An antibody Fv against a putative pterin-4-alpha-carbinolamine dehydratase

A leucine closes the target chain, offering a hydrophobic side chain and exposed backbone oxygens just beyond a helix rich in glutamate. It belongs to a putative pterin-4-alpha-carbinolamine dehydratase from Ulvibacterium, possibly a single domain of the protein. All structures here are models, and the effects on binding are estimates that no experiment has tested.

The target sequence is: MEKLSERTITERLEKFERWQYKDGAIEANFTFKDFREAFSMMTHIAFECEAHNHHPDWTNVYNSLKIRLNTHDAGGVTEKDFQLAHSIEEIIL

The starting Fv, the initial template, is: VH: QVHLEESGGGLVKPGGSLRLSCVASGFTFDDYRMSWIRQAPGKGLEWLSYIHAESPLTSNADSMKGRFTISRDNARSSLYLQVHSLRVEDTAVYYCARVRVNYELNARFFDHWGQGTLVTVSS VL: QSALTQPPSASGTPGQRVTISCSGSSSNPIALNVHWYQQLPGTAPKLLIYSFDNRPSGVPDRFSGSRSGTSASLAISGLRSEDEADYYCAAKDTFLRADVFGTGTKVTVL

Predicted starting complex, target first:
Amino acid sequence: MEKLSERTITERLEKFERWQYKDGAIEANFTFKDFREAFSMMTHIAFECEAHNHHPDWTNVYNSLKIRLNTHDAGGVTEKDFQLAHSIEEIIL
Amino acid sequence: QVHLEESGGGLVKPGGSLRLSCVASGFTFDDYRMSWIRQAPGKGLEWLSYIHAESPLTSNADSMKGRFTISRDNARSSLYLQVHSLRVEDTAVYYCARVRVNYELNARFFDHWGQGTLVTVSS
Amino acid sequence: QSALTQPPSASGTPGQRVTISCSGSSSNPIALNVHWYQQLPGTAPKLLIYSFDNRPSGVPDRFSGSRSGTSASLAISGLRSEDEADYYCAAKDTFLRADVFGTGTKVTVL
Repeated sequence: MEKLSERTITERLEKFERWQYKDGAIEANFTFKDFREAFSMMTHIAFECEAHNHHPDWTNVYNSLKIRLNTHDAGGVTEKDFQLAHSIEEIIL
Repeated sequence: QVHLEESGGGLVKPGGSLRLSCVASGFTFDDYRMSWIRQAPGKGLEWLSYIHAESPLTSNADSMKGRFTISRDNARSSLYLQVHSLRVEDTAVYYCARVRVNYELNARFFDHWGQGTLVTVSS
Repeated sequence: QSALTQPPSASGTPGQRVTISCSGSSSNPIALNVHWYQQLPGTAPKLLIYSFDNRPSGVPDRFSGSRSGTSASLAISGLRSEDEADYYCAAKDTFLRADVFGTGTKVTVL
């Protein structure tokens, strides 16, 4: 999977409002009602990550979830990252 | 003012095909996900599918499996539903709906609906 | 198709308060946002309430929504004859990756 250029990433993100390009990854922040809801969503996302064989760098603090995606073997953001980001949004929204 | 206008319904025999259209106006079509929902006569609402603003990402109900294809043409502000292999149970009013996303609430919902187009599947 | 459960009907006289419940199954209770749609006779559905208790611009304040535990409710205070309609709740079923509507409630104004 080839690393995408910053121009391509920026263009893809124009219609992907929740996500931003930051420090070699695409990143989104989600806030839920409480920890139960955040953890429930993380569980659903985890199953999707296994189906994609692609996993985020993510941080959960109470009701807050930060998700960062890049493709470590490619040294940047690839199409795999965007595919998983779309699936994550489908689960949460 | 947001407006959605469906067309392409009609009387068709079982096994037939139709292409439903929805023309949008009064908003930036490219910025919104769109959805099809149907309602059989005297019955409740059934969600069929939605399509992301950036095609080809779609989500489909199991009832659509292999017979219905959602698509959009952003240049024409139009949403489509291609329906194949129609059955009598597909008889319904088919609604086009705009999907609103609220990121603060992590929610999506249908904030504007067309008036629907009737599909009747009968011998 | 899995559906959210609503009472099939509710009724009241003008000026009364009517409430409609919306619940998931015992094995799949509501944990996510619930929305409400009004369908007047012979017309398309219209968004009435989103995410439990948010009222869009143009919806009268006599319509309100609430959440109690794993269920949701719609209340119509000051019932009027024009409120005679079918009312549907809706939510996402995260397991099915699908939007799901309730079974519908016909409100009759006596």

Binder residues are marked HC (heavy chain) or LC (light chain) and numbered sequentially along each chain; unmarked residues belong to the target. Initially, CDR-H3 and CDR-L3 surround Leu93, while CDR-H1 and CDR-H2 reach Lys15, His86, Glu89 and Glu90.

Should HC E54N be adopted, the target is predicted to be held more weakly. In CDR-H2, HC Glu54 forms a salt bridge with Lys15. Asparagine still lies against that lysine and hydrogen-bonds to the Arg12 backbone, but this apparently cannot replace the charge pairing. The template is unchanged.

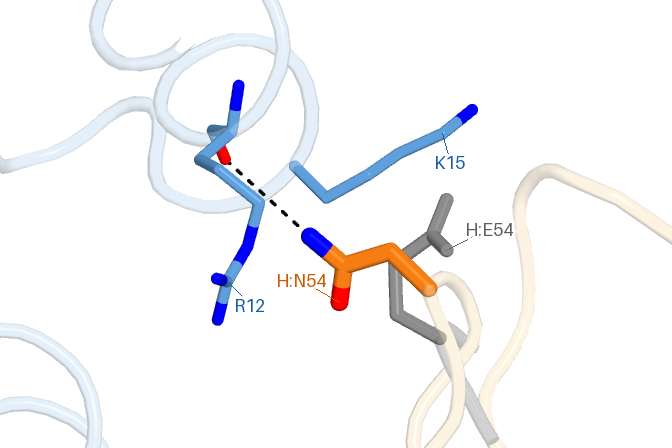
HC E54N beside Arg12 and Lys15, with the old side chain gray, the new one orange and target residues blue. Only one of the repeated predictions is pictured each time, with dashes for its possible hydrogen bonds; a bond that most other predictions lack is treated as absent in the text.

The prediction for HC Y50I is that binding holds roughly steady. HC Tyr50, in CDR-H2, rests against Glu90 and hydrogen-bonds to it, whereas isoleucine finds no lasting partner. That bond seems dispensable, although without a gain the swap is not kept.

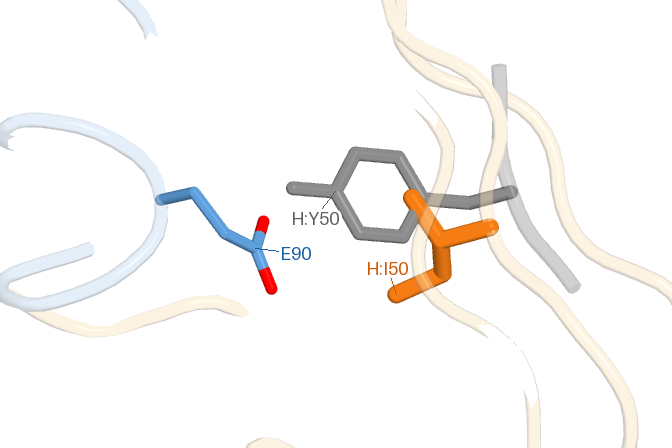
HC Y50I with target Glu90.

Computed affinity following HC R33K turns out about the same. The salt bridge from this CDR-H1 position moves from Glu89 to Glu90, and HC Glu54 gains one with Arg12. Adjacent glutamates plausibly accommodate either positive side chain. The template retains arginine.

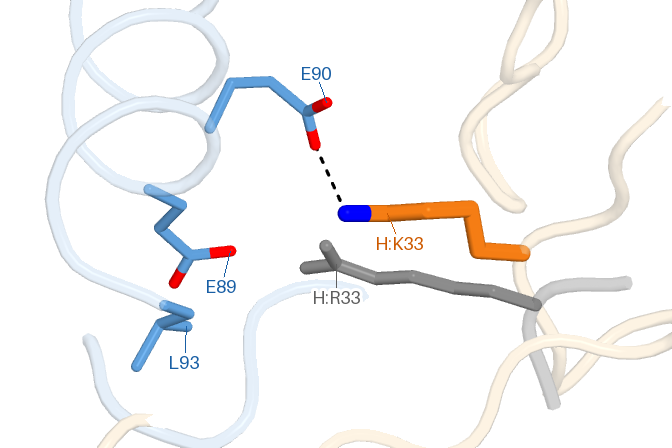
HC R33K with target Glu89, Glu90 and Leu93.

For the HC N106M mutant, predicted affinity falls. HC Asn106, in CDR-H3, hydrogen-bonds to the backbone of strand residue Thr31 and touches Ile92. Methionine lacks the amide for that bond, but the mutant cannot be placed reliably on the target, so this explanation is tentative. The swap is dropped.

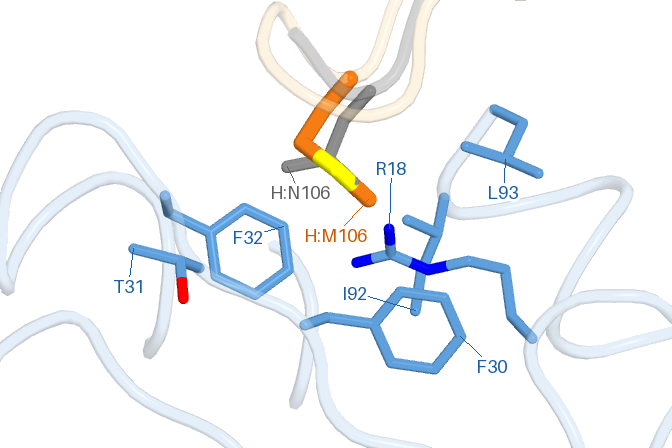
HC N106M among target Arg18, Phe30, Thr31, Phe32, Ile92 and Leu93.

With HC Y103R, the modelled hold on the target is much weaker. HC Tyr103 of CDR-H3 lies against Arg18 and Leu93, its backbone hydrogen-bonded to Arg18. The mutant has no dependable binding geometry; exchanging a flat ring for a flexible cation may spoil the fit. Tyrosine stays.

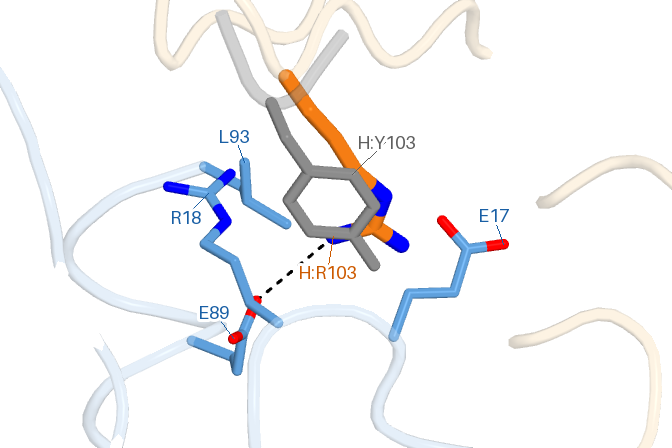
HC Y103R with target Glu17, Arg18, Glu89 and Leu93.

The forecast for HC A107Y is that binding deteriorates sharply. HC Ala107 only grazes Leu93, and the mutant's placement is uncertain. The contacts do not explain the loss, though a bulky ring might disturb CDR-H3 itself. Alanine is retained.

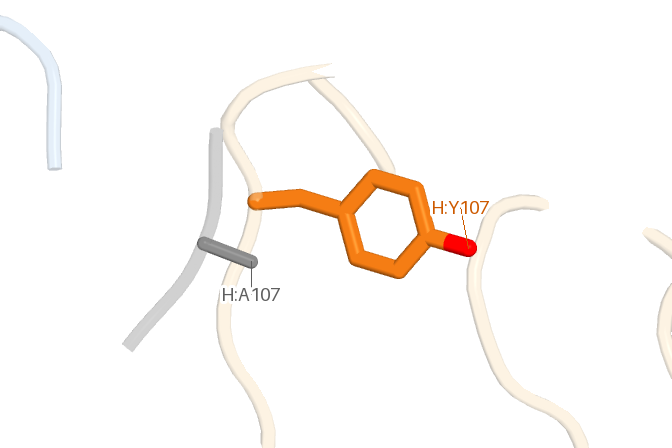
HC A107Y, with no target residue near enough to be drawn.

Affinity following HC N106D is predicted to be far lower, and the complex is again poorly defined. Aspartate matches asparagine in size but cannot donate a hydrogen bond to the Thr31 backbone. Together with methionine, it suggests that the amide matters here, and the template keeps it.

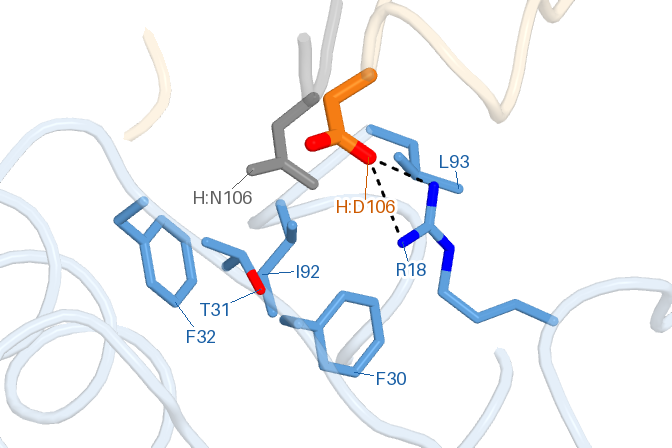
HC N106D among target Arg18, Phe30, Thr31, Phe32, Ile92 and Leu93.

For the LC F52D mutant, expected affinity rises. LC Phe52, in CDR-L2, has no persistent target contact, whereas aspartate forms a salt bridge with Lys33. Framework residue LC Arg67, initially uncomfortably near that lysine, now pairs with Glu37. Better charge matching probably outweighs the aspartate's own proximity to Glu37. This mutant becomes the template.

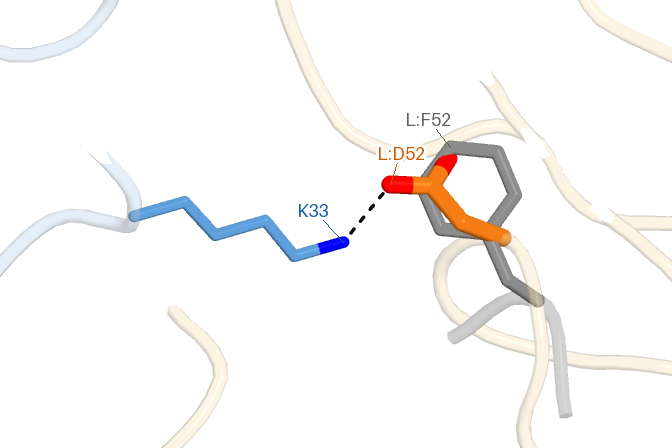
LC F52D with target Lys33.

Should HC E54P be added to this template, the target is expected to be held less tightly. Proline gives up both the salt bridge and the close contact with Lys15, and may constrain the loop. As with asparagine, losing the negative charge is a likely cause. Glutamate stays.

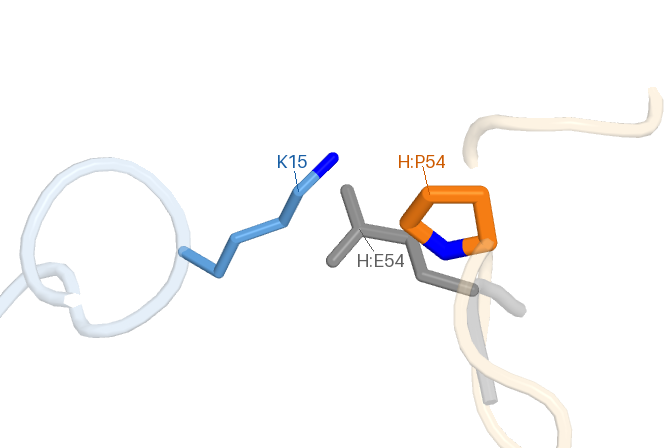
HC E54P with target Lys15.

The prediction for HC R108S is that binding deteriorates greatly. Serine preserves the hydrogen bond from this CDR-H3 position to the Leu93 backbone. However, LC Lys92 loses its bonds to the Ile91 and Ile92 backbone, and HC Arg33 loses the salt bridge it makes with Glu90 in this template. The long, positive arginine appears to support the surrounding network, and it is kept.

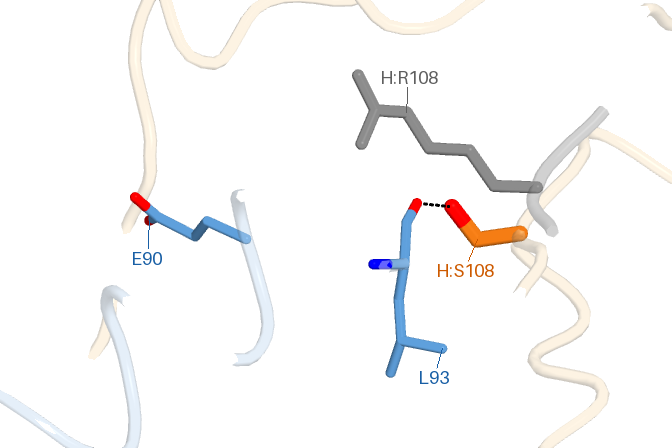
HC R108S with target Glu90 and Leu93.

Modelled affinity following HC Y103I turns out much lower. In the current template, HC Tyr103 spans Glu17, Arg18 and Leu93. Isoleucine keeps the backbone bond and the contacts with Glu17 and Arg18 but no longer reaches Leu93. Hydrophobicity alone seems insufficient, and the swap is discarded.

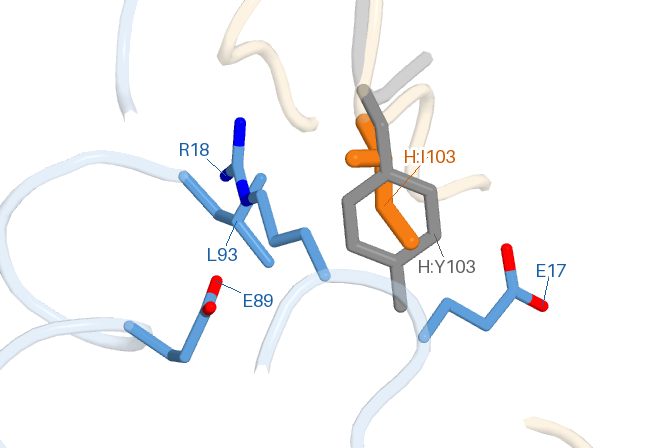
HC Y103I with target Glu17, Arg18, Glu89 and Leu93.

For the HC Y103D mutant, predicted affinity falls steeply, and no trustworthy arrangement of the complex emerges. Aspartate could in principle pair with Arg18, but it removes the ring's broad surface and brings negative charge near Glu17 and Glu89. The template stands.

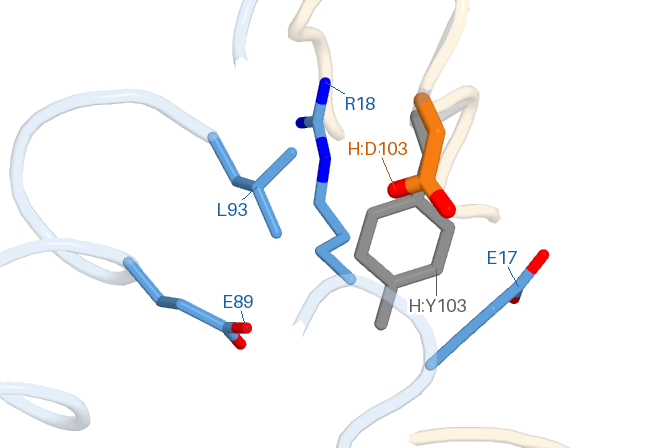
HC Y103D with target Glu17, Arg18, Glu89 and Leu93.

With HC H52K, the target is predicted to be held far more weakly. HC His52, in CDR-H2, hydrogen-bonds to Glu90; lysine instead meets His86 and pairs with Glu89. The binder shifts, breaking the links of HC Arg33 to Glu90, HC Asn106 to Arg18 and LC Asp52 to Lys33. The new salt bridge apparently costs more than it brings, so histidine remains.

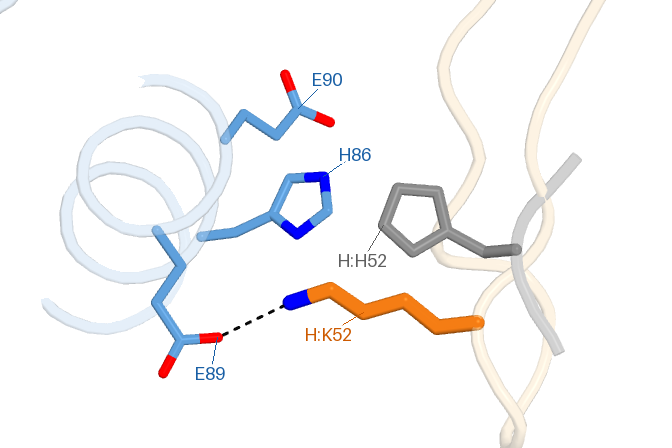
HC H52K with target His86, Glu89 and Glu90.

The forecast for HC Y103T is that binding worsens markedly. Threonine retains the backbone bond and touches Arg18 and Leu93, but not Glu17. Nearby, HC Asn106 releases Arg18 and LC Lys92 releases the Leu93 backbone. Merely reaching Leu93 thus seems no substitute for the ring, and the swap is dropped.

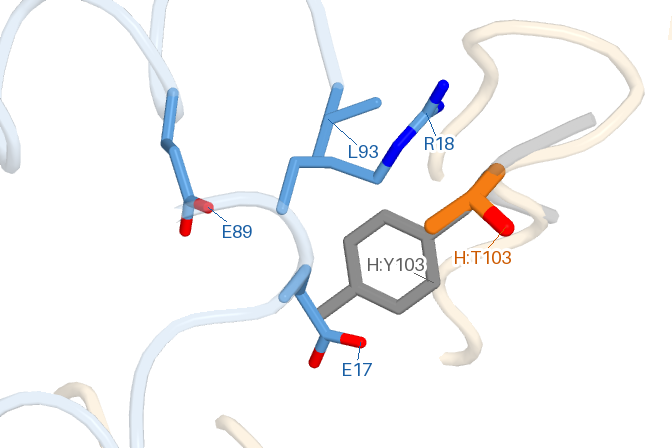
HC Y103T with target Glu17, Arg18, Glu89 and Leu93.

Computed affinity following HC Y103R, now on the template carrying LC F52D, is far lower. Arginine touches Leu93, keeps the backbone bond and pairs with Glu89, but places its charge beside Arg18. Repulsion may contribute, although the feature missing from every replacement is the aromatic ring. Tyrosine is retained.

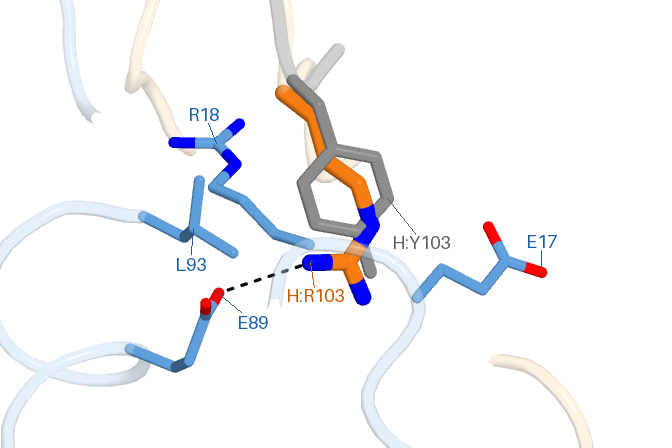
HC Y103R in the LC F52D background, with target Glu17, Arg18, Glu89 and Leu93.

For the HC R108G mutant, expected affinity drops sharply. Glycine loses the hydrogen bond to Leu93 and hardly meets that residue. As with serine, LC Lys92 lets go of Ile91 and Ile92, and HC Arg33 of Glu90. This shared pattern points to a wider supporting role for the arginine, which stays.

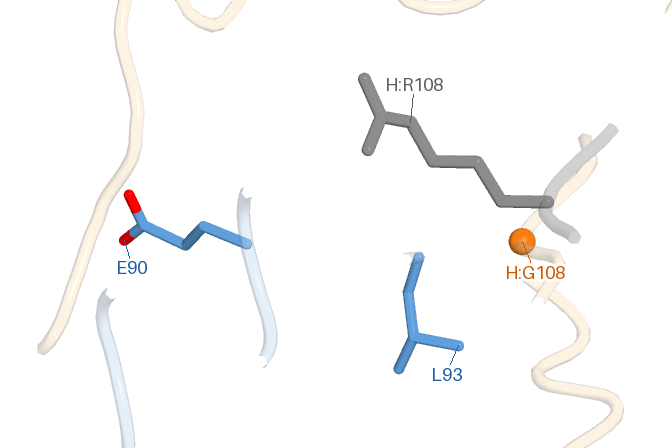
HC R108G with target Glu90 and Leu93.

Should HC L57Y be adopted, the target is predicted to be held more tightly. HC Leu57, in CDR-H2, touches only His86. Tyrosine extends across Phe16, Glu79, Phe82, Gln83 and His86 and hydrogen-bonds to Arg12 and Glu79; a ring tipped with a hydroxyl plausibly suits this mixed aromatic and polar surface. The binder shifts, pairing HC Asp31 with Lys15 and HC Arg33 with Glu17, while the latter leaves Glu90 and HC Tyr103 and HC Asn106 lose their bonds to Arg18. This mutant becomes the template.

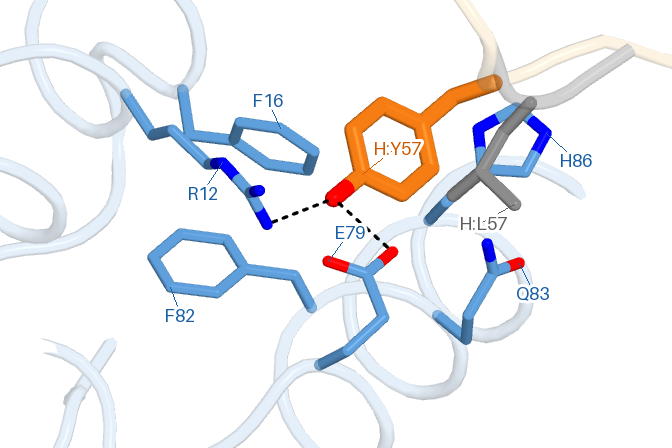
HC L57Y, with the old binder laid onto the new pose, among target Arg12, Phe16, Glu79, Phe82, Gln83 and His86.

The prediction for HC V101Y is that binding deteriorates. Like the valine it replaces in CDR-H3, tyrosine touches Leu93, and it adds a hydrogen bond to Glu90. Yet HC Arg33 parts from Glu17, and HC Tyr50 from His86 and Glu90. The larger ring probably displaces its neighbors, and valine is kept.

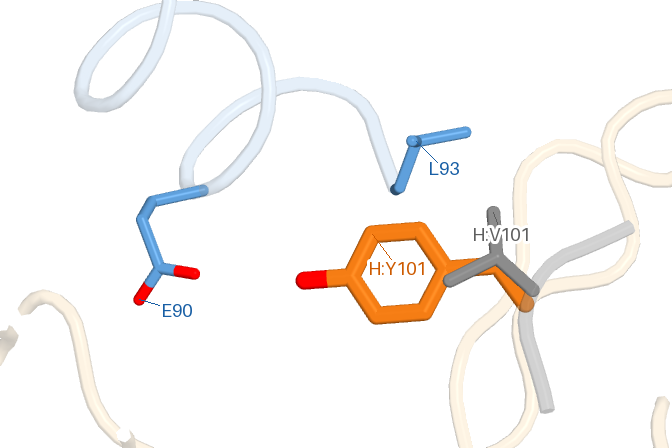
HC V101Y with target Glu90 and Leu93.

The best design is therefore LC F52D + HC L57Y, with a confidently modelled interface and predicted binding far better than at the start.

Its sequence is: VH: QVHLEESGGGLVKPGGSLRLSCVASGFTFDDYRMSWIRQAPGKGLEWLSYIHAESPYTSNADSMKGRFTISRDNARSSLYLQVHSLRVEDTAVYYCARVRVNYELNARFFDHWGQGTLVTVSS VL: QSALTQPPSASGTPGQRVTISCSGSSSNPIALNVHWYQQLPGTAPKLLIYSDDNRPSGVPDRFSGSRSGTSASLAISGLRSEDEADYYCAAKDTFLRADVFGTGTKVTVL

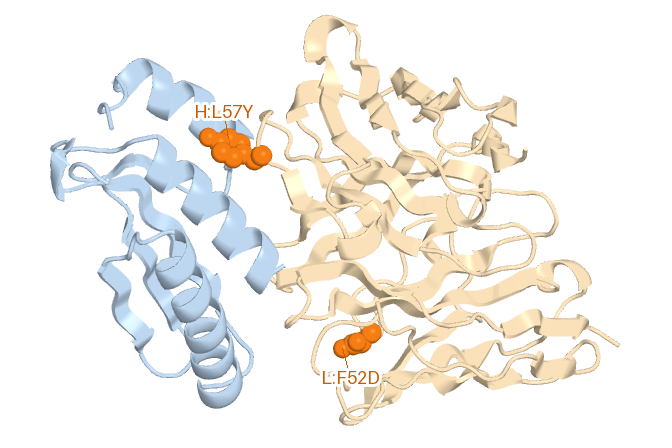
The whole final complex, with the target pale blue, the binder pale orange and the side chains that differ from the start as orange spheres.

The predictions favor a binder that encloses Leu93 while covering the surface around Phe82 and His86. At Leu93, they call for a compact HC Val101, a long, positive HC Arg108 and an aromatic HC Tyr103 that also spans Glu17 and Arg18. LC Lys92, though never varied, bonds to the backbone from Ile91 to Leu93, and the amide of HC Asn106 suits the Thr31 backbone. The second patch prefers tyrosine to leucine at HC position 57.

Around these anchors, the models favor complementary charge: acidic side chains near Lys15, and a positive HC position 33 facing the glutamates. Aspartate is preferred at LC position 52, although its bridge to Lys33 is not evident in the final complex. HC Tyr50 appears more tolerant of change. The swaps to avoid are those that remove the ring of HC Tyr103 or the amide of HC Asn106, shorten HC Arg108, neutralize HC Glu54, put tyrosine at HC position 101 or 107, or put lysine at HC position 52. Here an added polar contact is no guarantee of better predicted binding when neighboring contacts are lost.